Designing a minibinder against a BlaI/MecI/CopY family regulator

A tryptophan sits on a loop between two strands of our target, a BlaI/MecI/CopY family transcriptional regulator from Oscillospiraceae. That loop, its strands and the neighboring helices form the site for a helical minibinder of 74 residues. Every structure and outcome here is a computer prediction, not a measurement.

Target sequence: MAAEIKRLGDAELEIMQAVWGAGEAVNSAYIQAALAGKRNWSSGALGTALNRLCEKGFLACEKRGWNNFYTPLVRQSDYRQREGRTLLEKLYGNSVTGLVASLVEGQAVSEQDLRELREMLEHWGGTP

Starting binder: SRIADILWDALQNDDDEYAEKVLDQLSDGELDELTASVREFLAAARAAGDEDTFEADNARRLLRLIRRVRRRRA

Predicted complex (target, then binder):
């Protein structure tokens, strides 16, 4: 992706998570149902938010009769990578070990997590 | 259709006045076709339990505007 990926607000990210999770073009009814229990959207507010996501280049909107169907224009993996790099840069000076140390010190990382990380690093960094 | 797309965009932007002006340019036959199409959509939405979507709200608003246009022509 050569284009700049804009940052999403929390509500917008929840919408995108629902759309990314669908794996196909979806209408607002699907999205509204997927968000039920997480955030109460009025139909008008959701419609406005979906239009804004289209304007921001996150969604494509296709009209099928009286329905709008939405597909993502930004892959979830690309968004995750962009946001992860931004977090690392802005808070940790691009220090991956700084990020991991902070999580360990904060007890956000289980012993199982540490074992899995060690195995992953040995696979990527220790394997010729 | 192009007319349906124009009406949909107007309703999405809460521009009922523009939507009504577009409807005023349509023949009674064209209004009948729109009404039937919108009613079919709403019936399908009701059967699926999807009546509380913004598409269904826009569809109901469109029917109200069509009724207003028809009353003025009567």

The tryptophan is the target's Trp66, and the binder surrounds it with Ala4, Trp8, Leu34, Ser37, Val38, Phe41 and Leu62. The target's Lys63, Asn67 and Asn68 lie on the strands, and its Ser28, Ala29, Ser43, Gly47 and Asn51 lie in helices. At each step, a script makes replacements in the binder and compares the variant with the running best, initially the starting design.

Problem: What does A4G/Q12L/F41V do across the binder's first and third helices?

Solution: It is predicted to diminish binding sharply, and no reliable pose emerges. Ala4 and Phe41 lay against the target's Trp66, and Gln12 against its Asn51. Glycine and valine offer the tryptophan less surface, while leucine puts a nonpolar group beside a polar one. Any of these could be responsible.

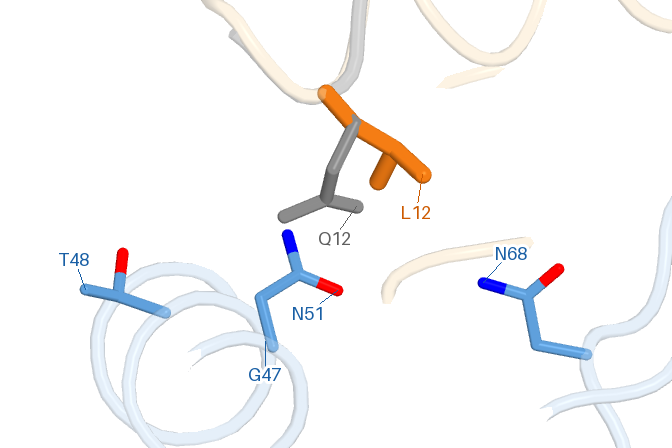
Q12L laid onto the earlier pose near the target's Asn51 and Asn68, with the old side chain gray, the new one orange and target residues blue. Here and below, any dashes link polar atoms that lie close in one sampled model; some don't hold up in repeat predictions, and the text doesn't count them.

Problem: How does D52Y/F54L/E55N fare, around the start of the fourth helix?

Solution: The variant ranks far lower, and its position on the target is uncertain. Asp52 was marginal, but Phe54 covered the target's Ser28, Ser43, Gly47 and Asn68, and Glu55 hydrogen-bonded to Ser28 and the Asn68 backbone. Losing the ring and the charge together may be too much.

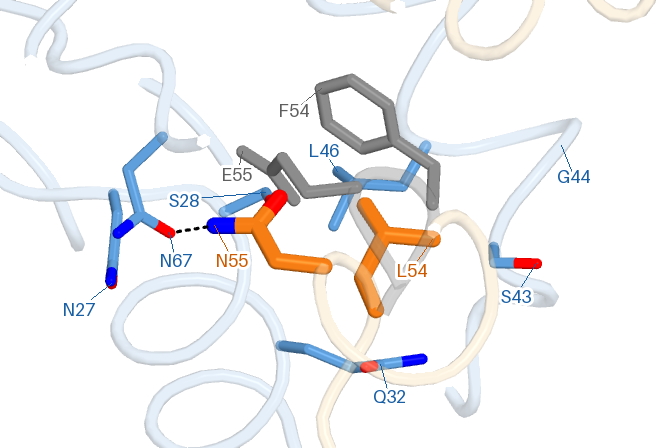
F54L and E55N with the target's Ser28, Ser43 and Asn67.

Problem: What happens with F41M/E55T?

Solution: Predicted binding is severely impaired, leaving no convincing complex. Phe41 and Glu55 both rested on the target's Asn67. Methionine is hydrophobic but has no flat face, and threonine is short and neutral, so neither is likely to reproduce the old fit.

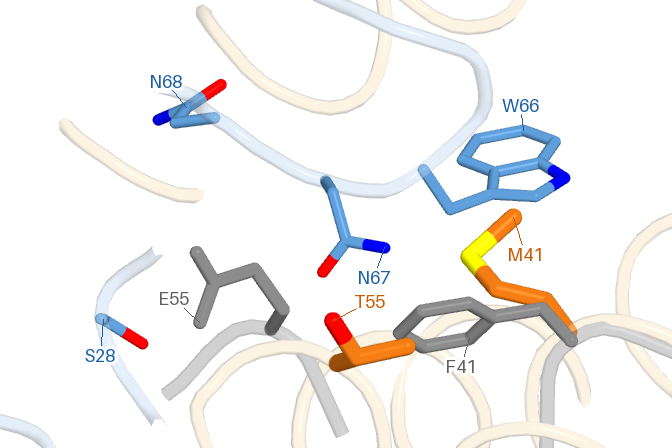
E55T and F41M overlaid on the earlier pose beside the target's Trp66, Asn67 and Asn68.

Problem: Can the fourth helix take E55Q/D57R?

Solution: This pair ranks much lower and cannot be placed with confidence. Glutamine keeps the shape of Glu55 but is a weaker hydrogen-bond acceptor. Arginine reverses the charge of Asp57, which bonded to the target's Ser43. Either could explain the drop.

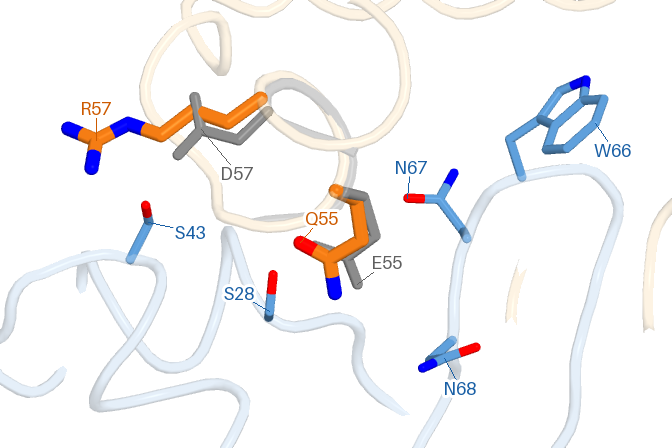
E55Q and D57R set on the earlier pose near the target's Ser28, Ser43 and Asn68.

Problem: What comes of D5E/W8F/S37D?

Solution: The combination is predicted to impair binding, and its pose is unreliable. Asp5 and Trp8 touched the target's Lys63, and Trp8 also hydrogen-bonded to Asn68, which phenylalanine's side chain cannot do. Aspartate brings a charge to where Ser37 bonded to the target's Trp66.

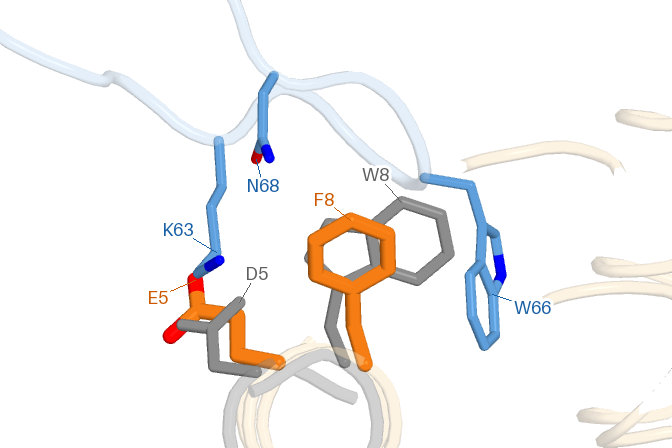
W8F and D5E with the target's Lys63, Trp66 and Asn68.

Problem: Where does S37V/E55H rank?

Solution: It ranks far lower, without a trustworthy pose. Valine removes the hydroxyl that Ser37 offered the target's Trp66, and histidine puts a mostly neutral ring where Glu55 met the Asn68 backbone. Both hydrogen bonds are probably compromised.

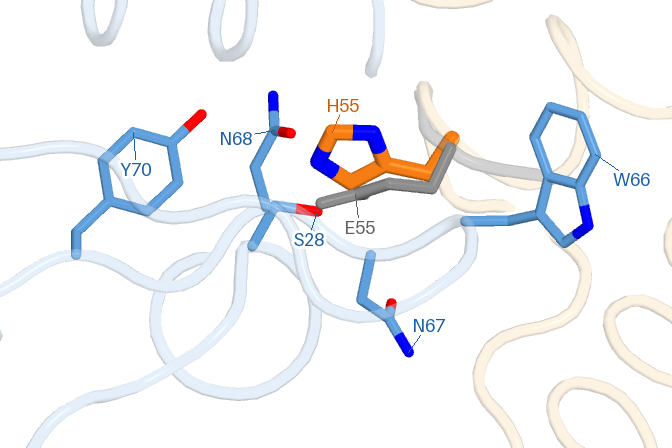
E55H superimposed on the earlier pose near the target's Ser28, Asn67 and Asn68.

Problem: What is the effect of D50S/D57T?

Solution: Predicted binding is essentially unchanged, so the starting design stays. Asp50, in a binder loop, leaned on the target's Ala29, and Asp57 bonded to Ser43. Their replacements only graze those partners, which suggests that neither contact contributes much.

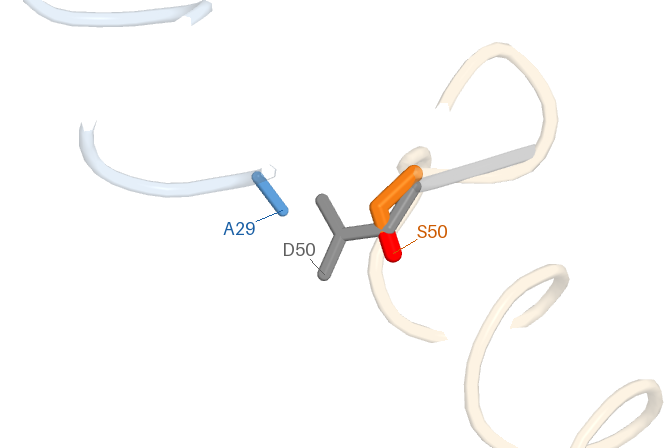
D50S beside the target's Ala29.

Problem: How does the binder respond to L34I/F54N?

Solution: It ranks lower and loses its well-defined pose. Isoleucine moves the branch point of Leu34, which lay against the target's Trp66. Asparagine replaces the broad Phe54 ring over Gly47 with a small amide. A glycine leaves room for a ring to lie close, so less coverage is a plausible cause.

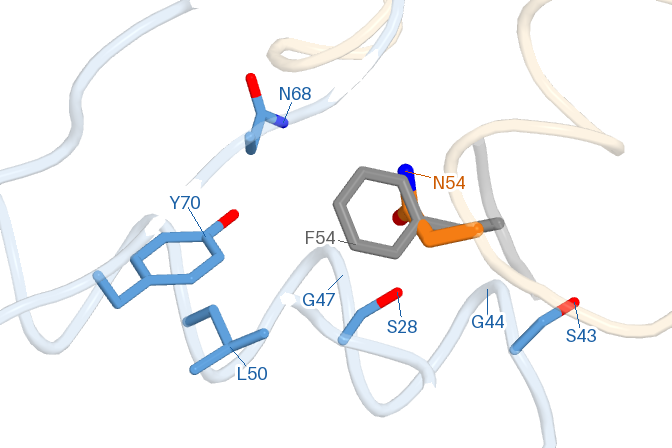
F54N with the target's Ser28, Ser43, Gly47 and Asn68.

Problem: What does D52M do on its own?

Solution: The ranking holds about level, and the replacement is not kept. Like aspartate, methionine in this loop only brushes the target's Gln32 and Ser43. Elsewhere, the binder's Gln12 stops resting on Asn51, at no evident cost.

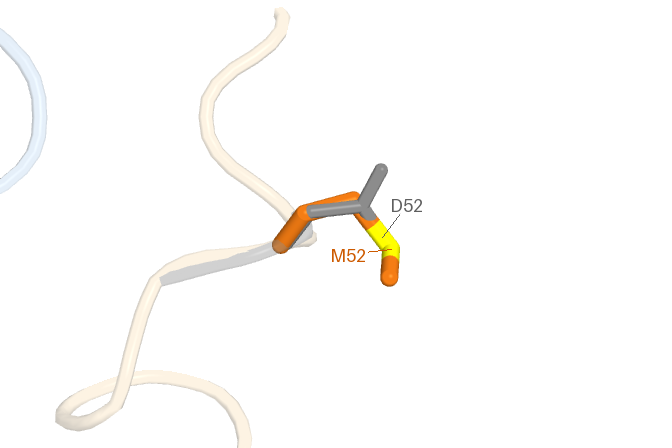
D52M, with no target residue near enough to draw.

Problem: What follows from A4E/E55D?

Solution: The pair is predicted to boost binding and becomes the running best. Glu4 lies against the target's Trp66, as alanine did. Asp55 gives up the bond to Ser28 but keeps its contact with Asn67 and its bond to the Asn68 backbone, consistent with the carboxylate mattering more than its reach.

The binder's Gln12 backbone gains a hydrogen bond to the target's Asn51, while Phe54 leaves Ser28 and Asp5 packs less against Lys63. Neither replacement can be credited alone.

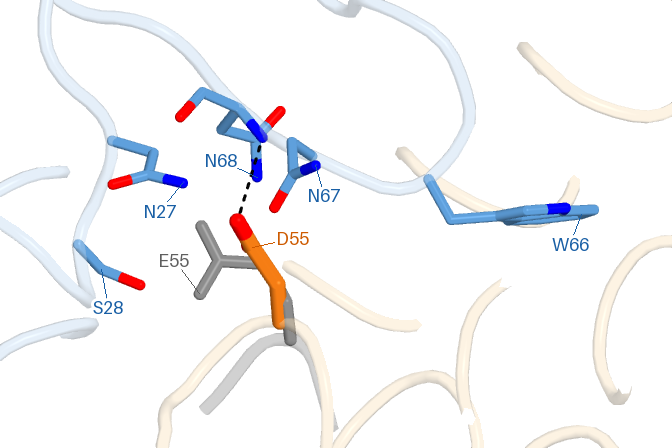
E55D with the target's Ser28, Asn67 and Asn68.

Problem: How does E4P/D5E/D55Q compare?

Solution: It ranks far below the running best, with no dependable pose. Proline may distort the first helix beside the target's Trp66, and glutamate lengthens a side chain that formed a salt bridge with Lys63. Position 55 again loses its charge.

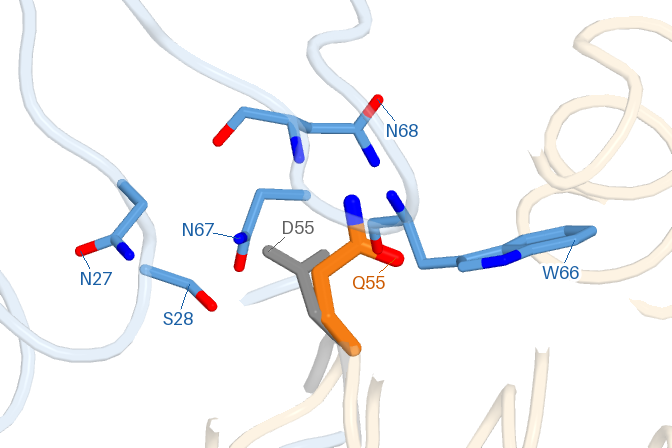
D55Q laid onto the earlier pose near the target's Asn67 and Asn68.

Problem: What about E4R/F41D/D55V?

Solution: Predicted binding diminishes steeply, and the docking becomes uncertain. Arginine and aspartate change both residues' charge where Glu4 and Phe41 met the target's Trp66, and the Phe41 ring is gone. Valine's side chain cannot accept the hydrogen bond that Asp55 took from the Asn68 backbone.

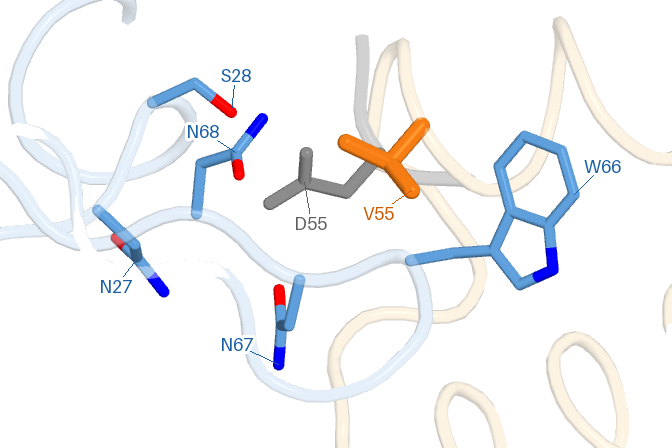
D55V with the target's Trp66, Asn67 and Asn68.

Problem: What does V38Y do in the third helix?

Solution: This single replacement is predicted to impair binding greatly, and no credible pose remains. Val38 sat directly against the target's Trp66. Tyrosine is much larger and probably fills space that the tryptophan needs, or disturbs the surrounding helices.

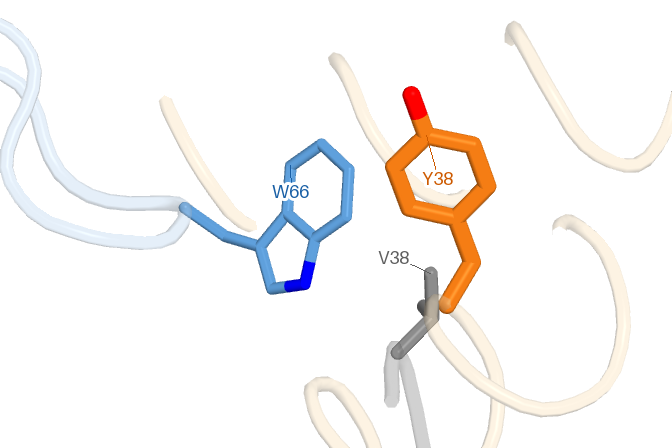
V38Y beside the target's Trp66.

Problem: How does Q12E/F41Y turn out?

Solution: It ranks much lower, and its placement is unresolved. Gln12 hydrogen-bonded to the target's Asn51 and Asn68, and glutamate can no longer act as a side-chain donor. Tyrosine adds a hydroxyl where Phe41 fitted against Trp66 and Asn67. At least one of these small changes appears poorly tolerated.

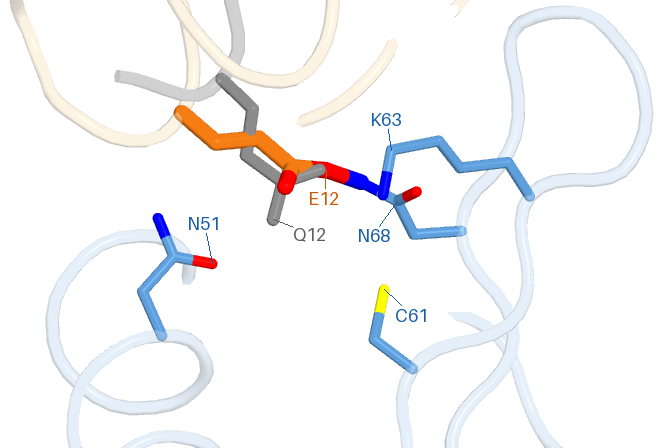
Q12E with the target's Asn51, Lys63 and Asn68.

Problem: What does W8Q/N13Y do to the first helix?

Solution: It is predicted to improve binding, and both replacements are carried forward. Gln8 still lies against the target's Lys63 and Trp66, but trades tryptophan's contact with Asn68 for a hydrogen bond to the Gly65 backbone. Asn13 had no steady partner, whereas Tyr13 reaches the target's Asn51. The binder's Asp5 also settles back against Lys63. The gain could come from either end.

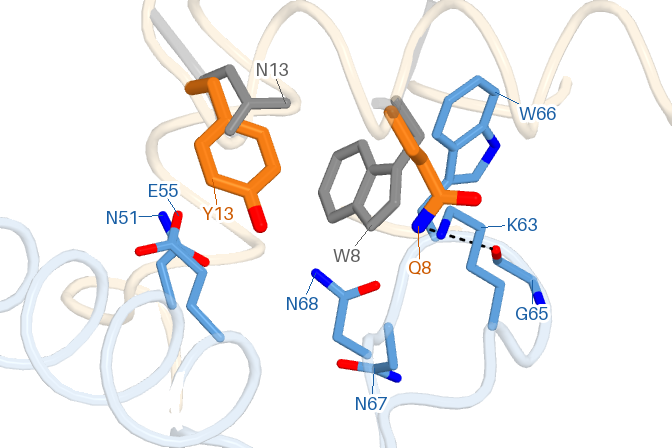
W8Q and N13Y with the target's Asn51, Lys63, Gly65 and Trp66.

Problem: What happens with Q12S alone?

Solution: The variant ranks higher and takes over as the running best. Gln12 pressed its side chain against the target's Asn51 and bonded to it. Ser12 keeps the backbone bond to Asn51 and makes a hydrogen bond to Asn68, while the binder's Gln8 gains one to the Asn67 backbone. A shorter polar side chain may let the helix seat better.

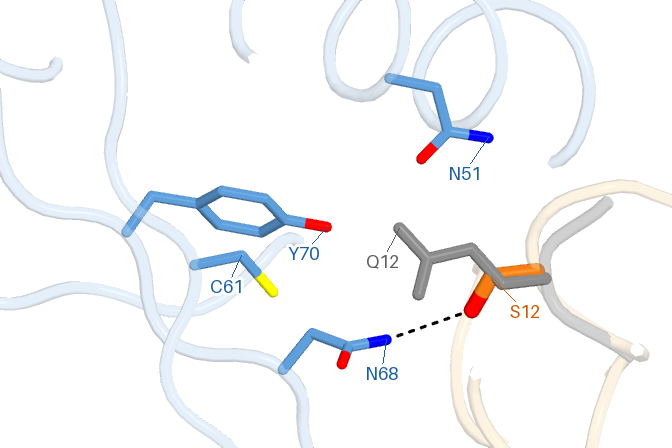
Q12S with the target's Asn51, Asn68 and Tyr70.

Problem: What is the result of E4H/F41E/D57E?

Solution: Binding is predicted to diminish greatly, with no clear pose. Histidine changes the contact of Glu4 with the target's Trp66, and glutamate extends Asp57 near Ser43. Putting a charge in place of Phe41, against the tryptophan, is a likely culprit, though it is not isolated.

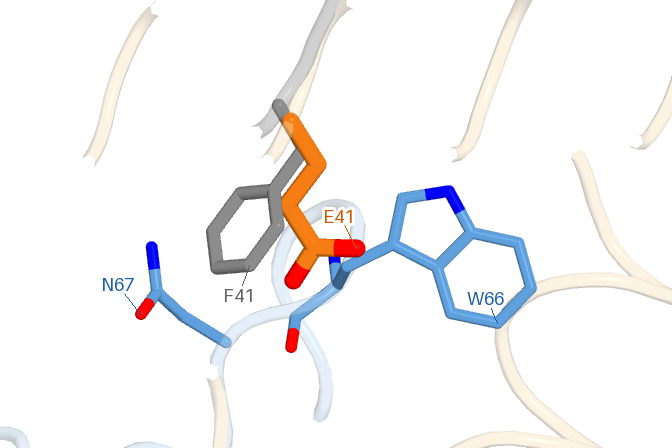
F41E overlaid on the earlier pose beside the target's Trp66 and Asn67.

Problem: Where does Q8F/Y13N land?

Solution: It ranks lower. Phe8 spreads across the target's Lys63, Trp66, Asn67 and Asn68 but loses the hydrogen bonds that Gln8 made to the target's backbone. Asn13 hardly reaches Asn51. The salt bridge to Lys63 shifts from the binder's Asp9 to Asp5, and Asp55 closes on Asn68. The wider packing apparently cannot make up for the losses.

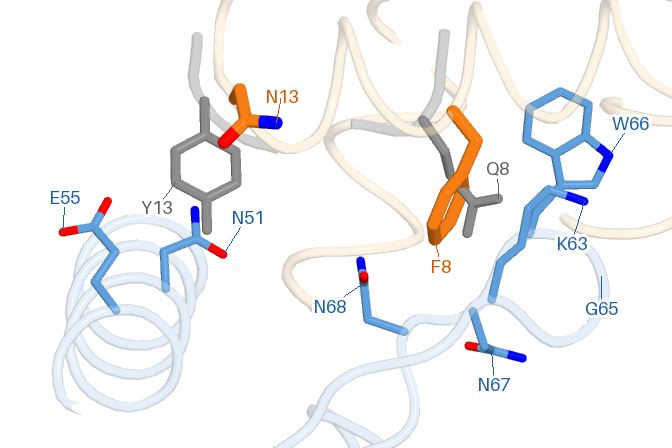
Q8F and Y13N with the target's Asn51, Lys63, Trp66 and Asn68.

Problem: What does S12N/D28T/T53S bring?

Solution: The trio is predicted to boost binding and is kept. Asn12 makes the same bonds to the target's Asn51 and Asn68 as serine, and Ser53 rests on Ala29 as threonine did. The binder's position 28 has no steady target contact before or after. Its Phe54 picks up Ser43, while Gln8 loses the bond to the Asn67 backbone. These contacts do not clearly explain the gain.

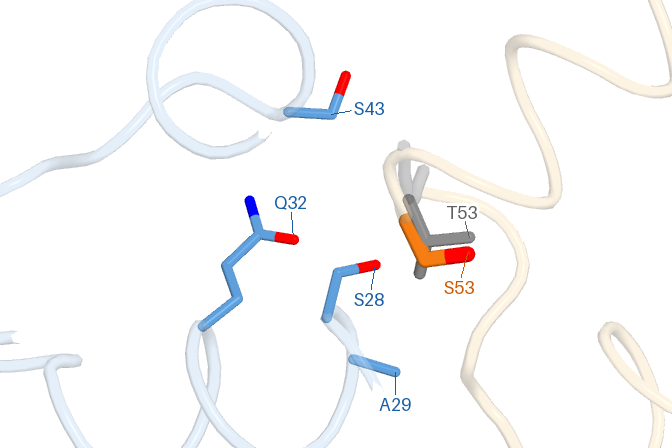
T53S with the target's Ser28, Ala29, Gln32 and Ser43.

That design is the best overall. It carries A4E/W8Q/Q12N/N13Y/D28T/T53S/E55D, ranks far higher than the start and has a confidently predicted interface.

Final binder: SRIEDILQDALNYDDDEYAEKVLDQLSTGELDELTASVREFLAAARAAGDEDSFDADNARRLLRLIRRVRRRRA

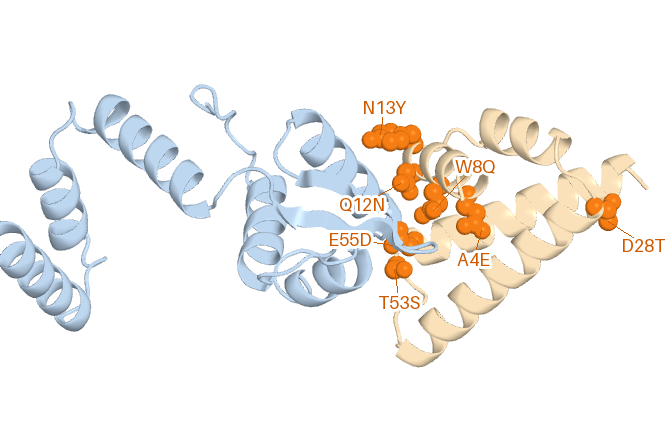
The final complex, with the target pale blue, the binder pale orange and side chains that differ from the start as orange spheres.

The predictions favor a snug, mostly hydrophobic pocket for the target's Trp66, lined by the binder's Leu34, Val38, Phe41 and Leu62, with Ser37 supplying a hydrogen bond and Glu4 alongside. Extra bulk at position 38 is best avoided. Every variant replacing Phe41 ranks far lower, though always with other changes present.

Around that pocket, the predictions favor polar partners for the target's strands and loop: Asp9 for Lys63, Gln8 for the loop backbone, a short hydrogen-bonding serine or asparagine at position 12, and an acid at position 55 for Asn68. Variants with leucine or glutamate at 12, phenylalanine at 8, or a neutral residue at 55 all rank lower, again in combinations.

On the target's helices, the favored design lays Tyr13 against Asn51 and Phe54 over Ser43 and Gly47. The binder's positions 50, 52 and 57 accept some replacements with little predicted effect, making them the more forgiving places to experiment.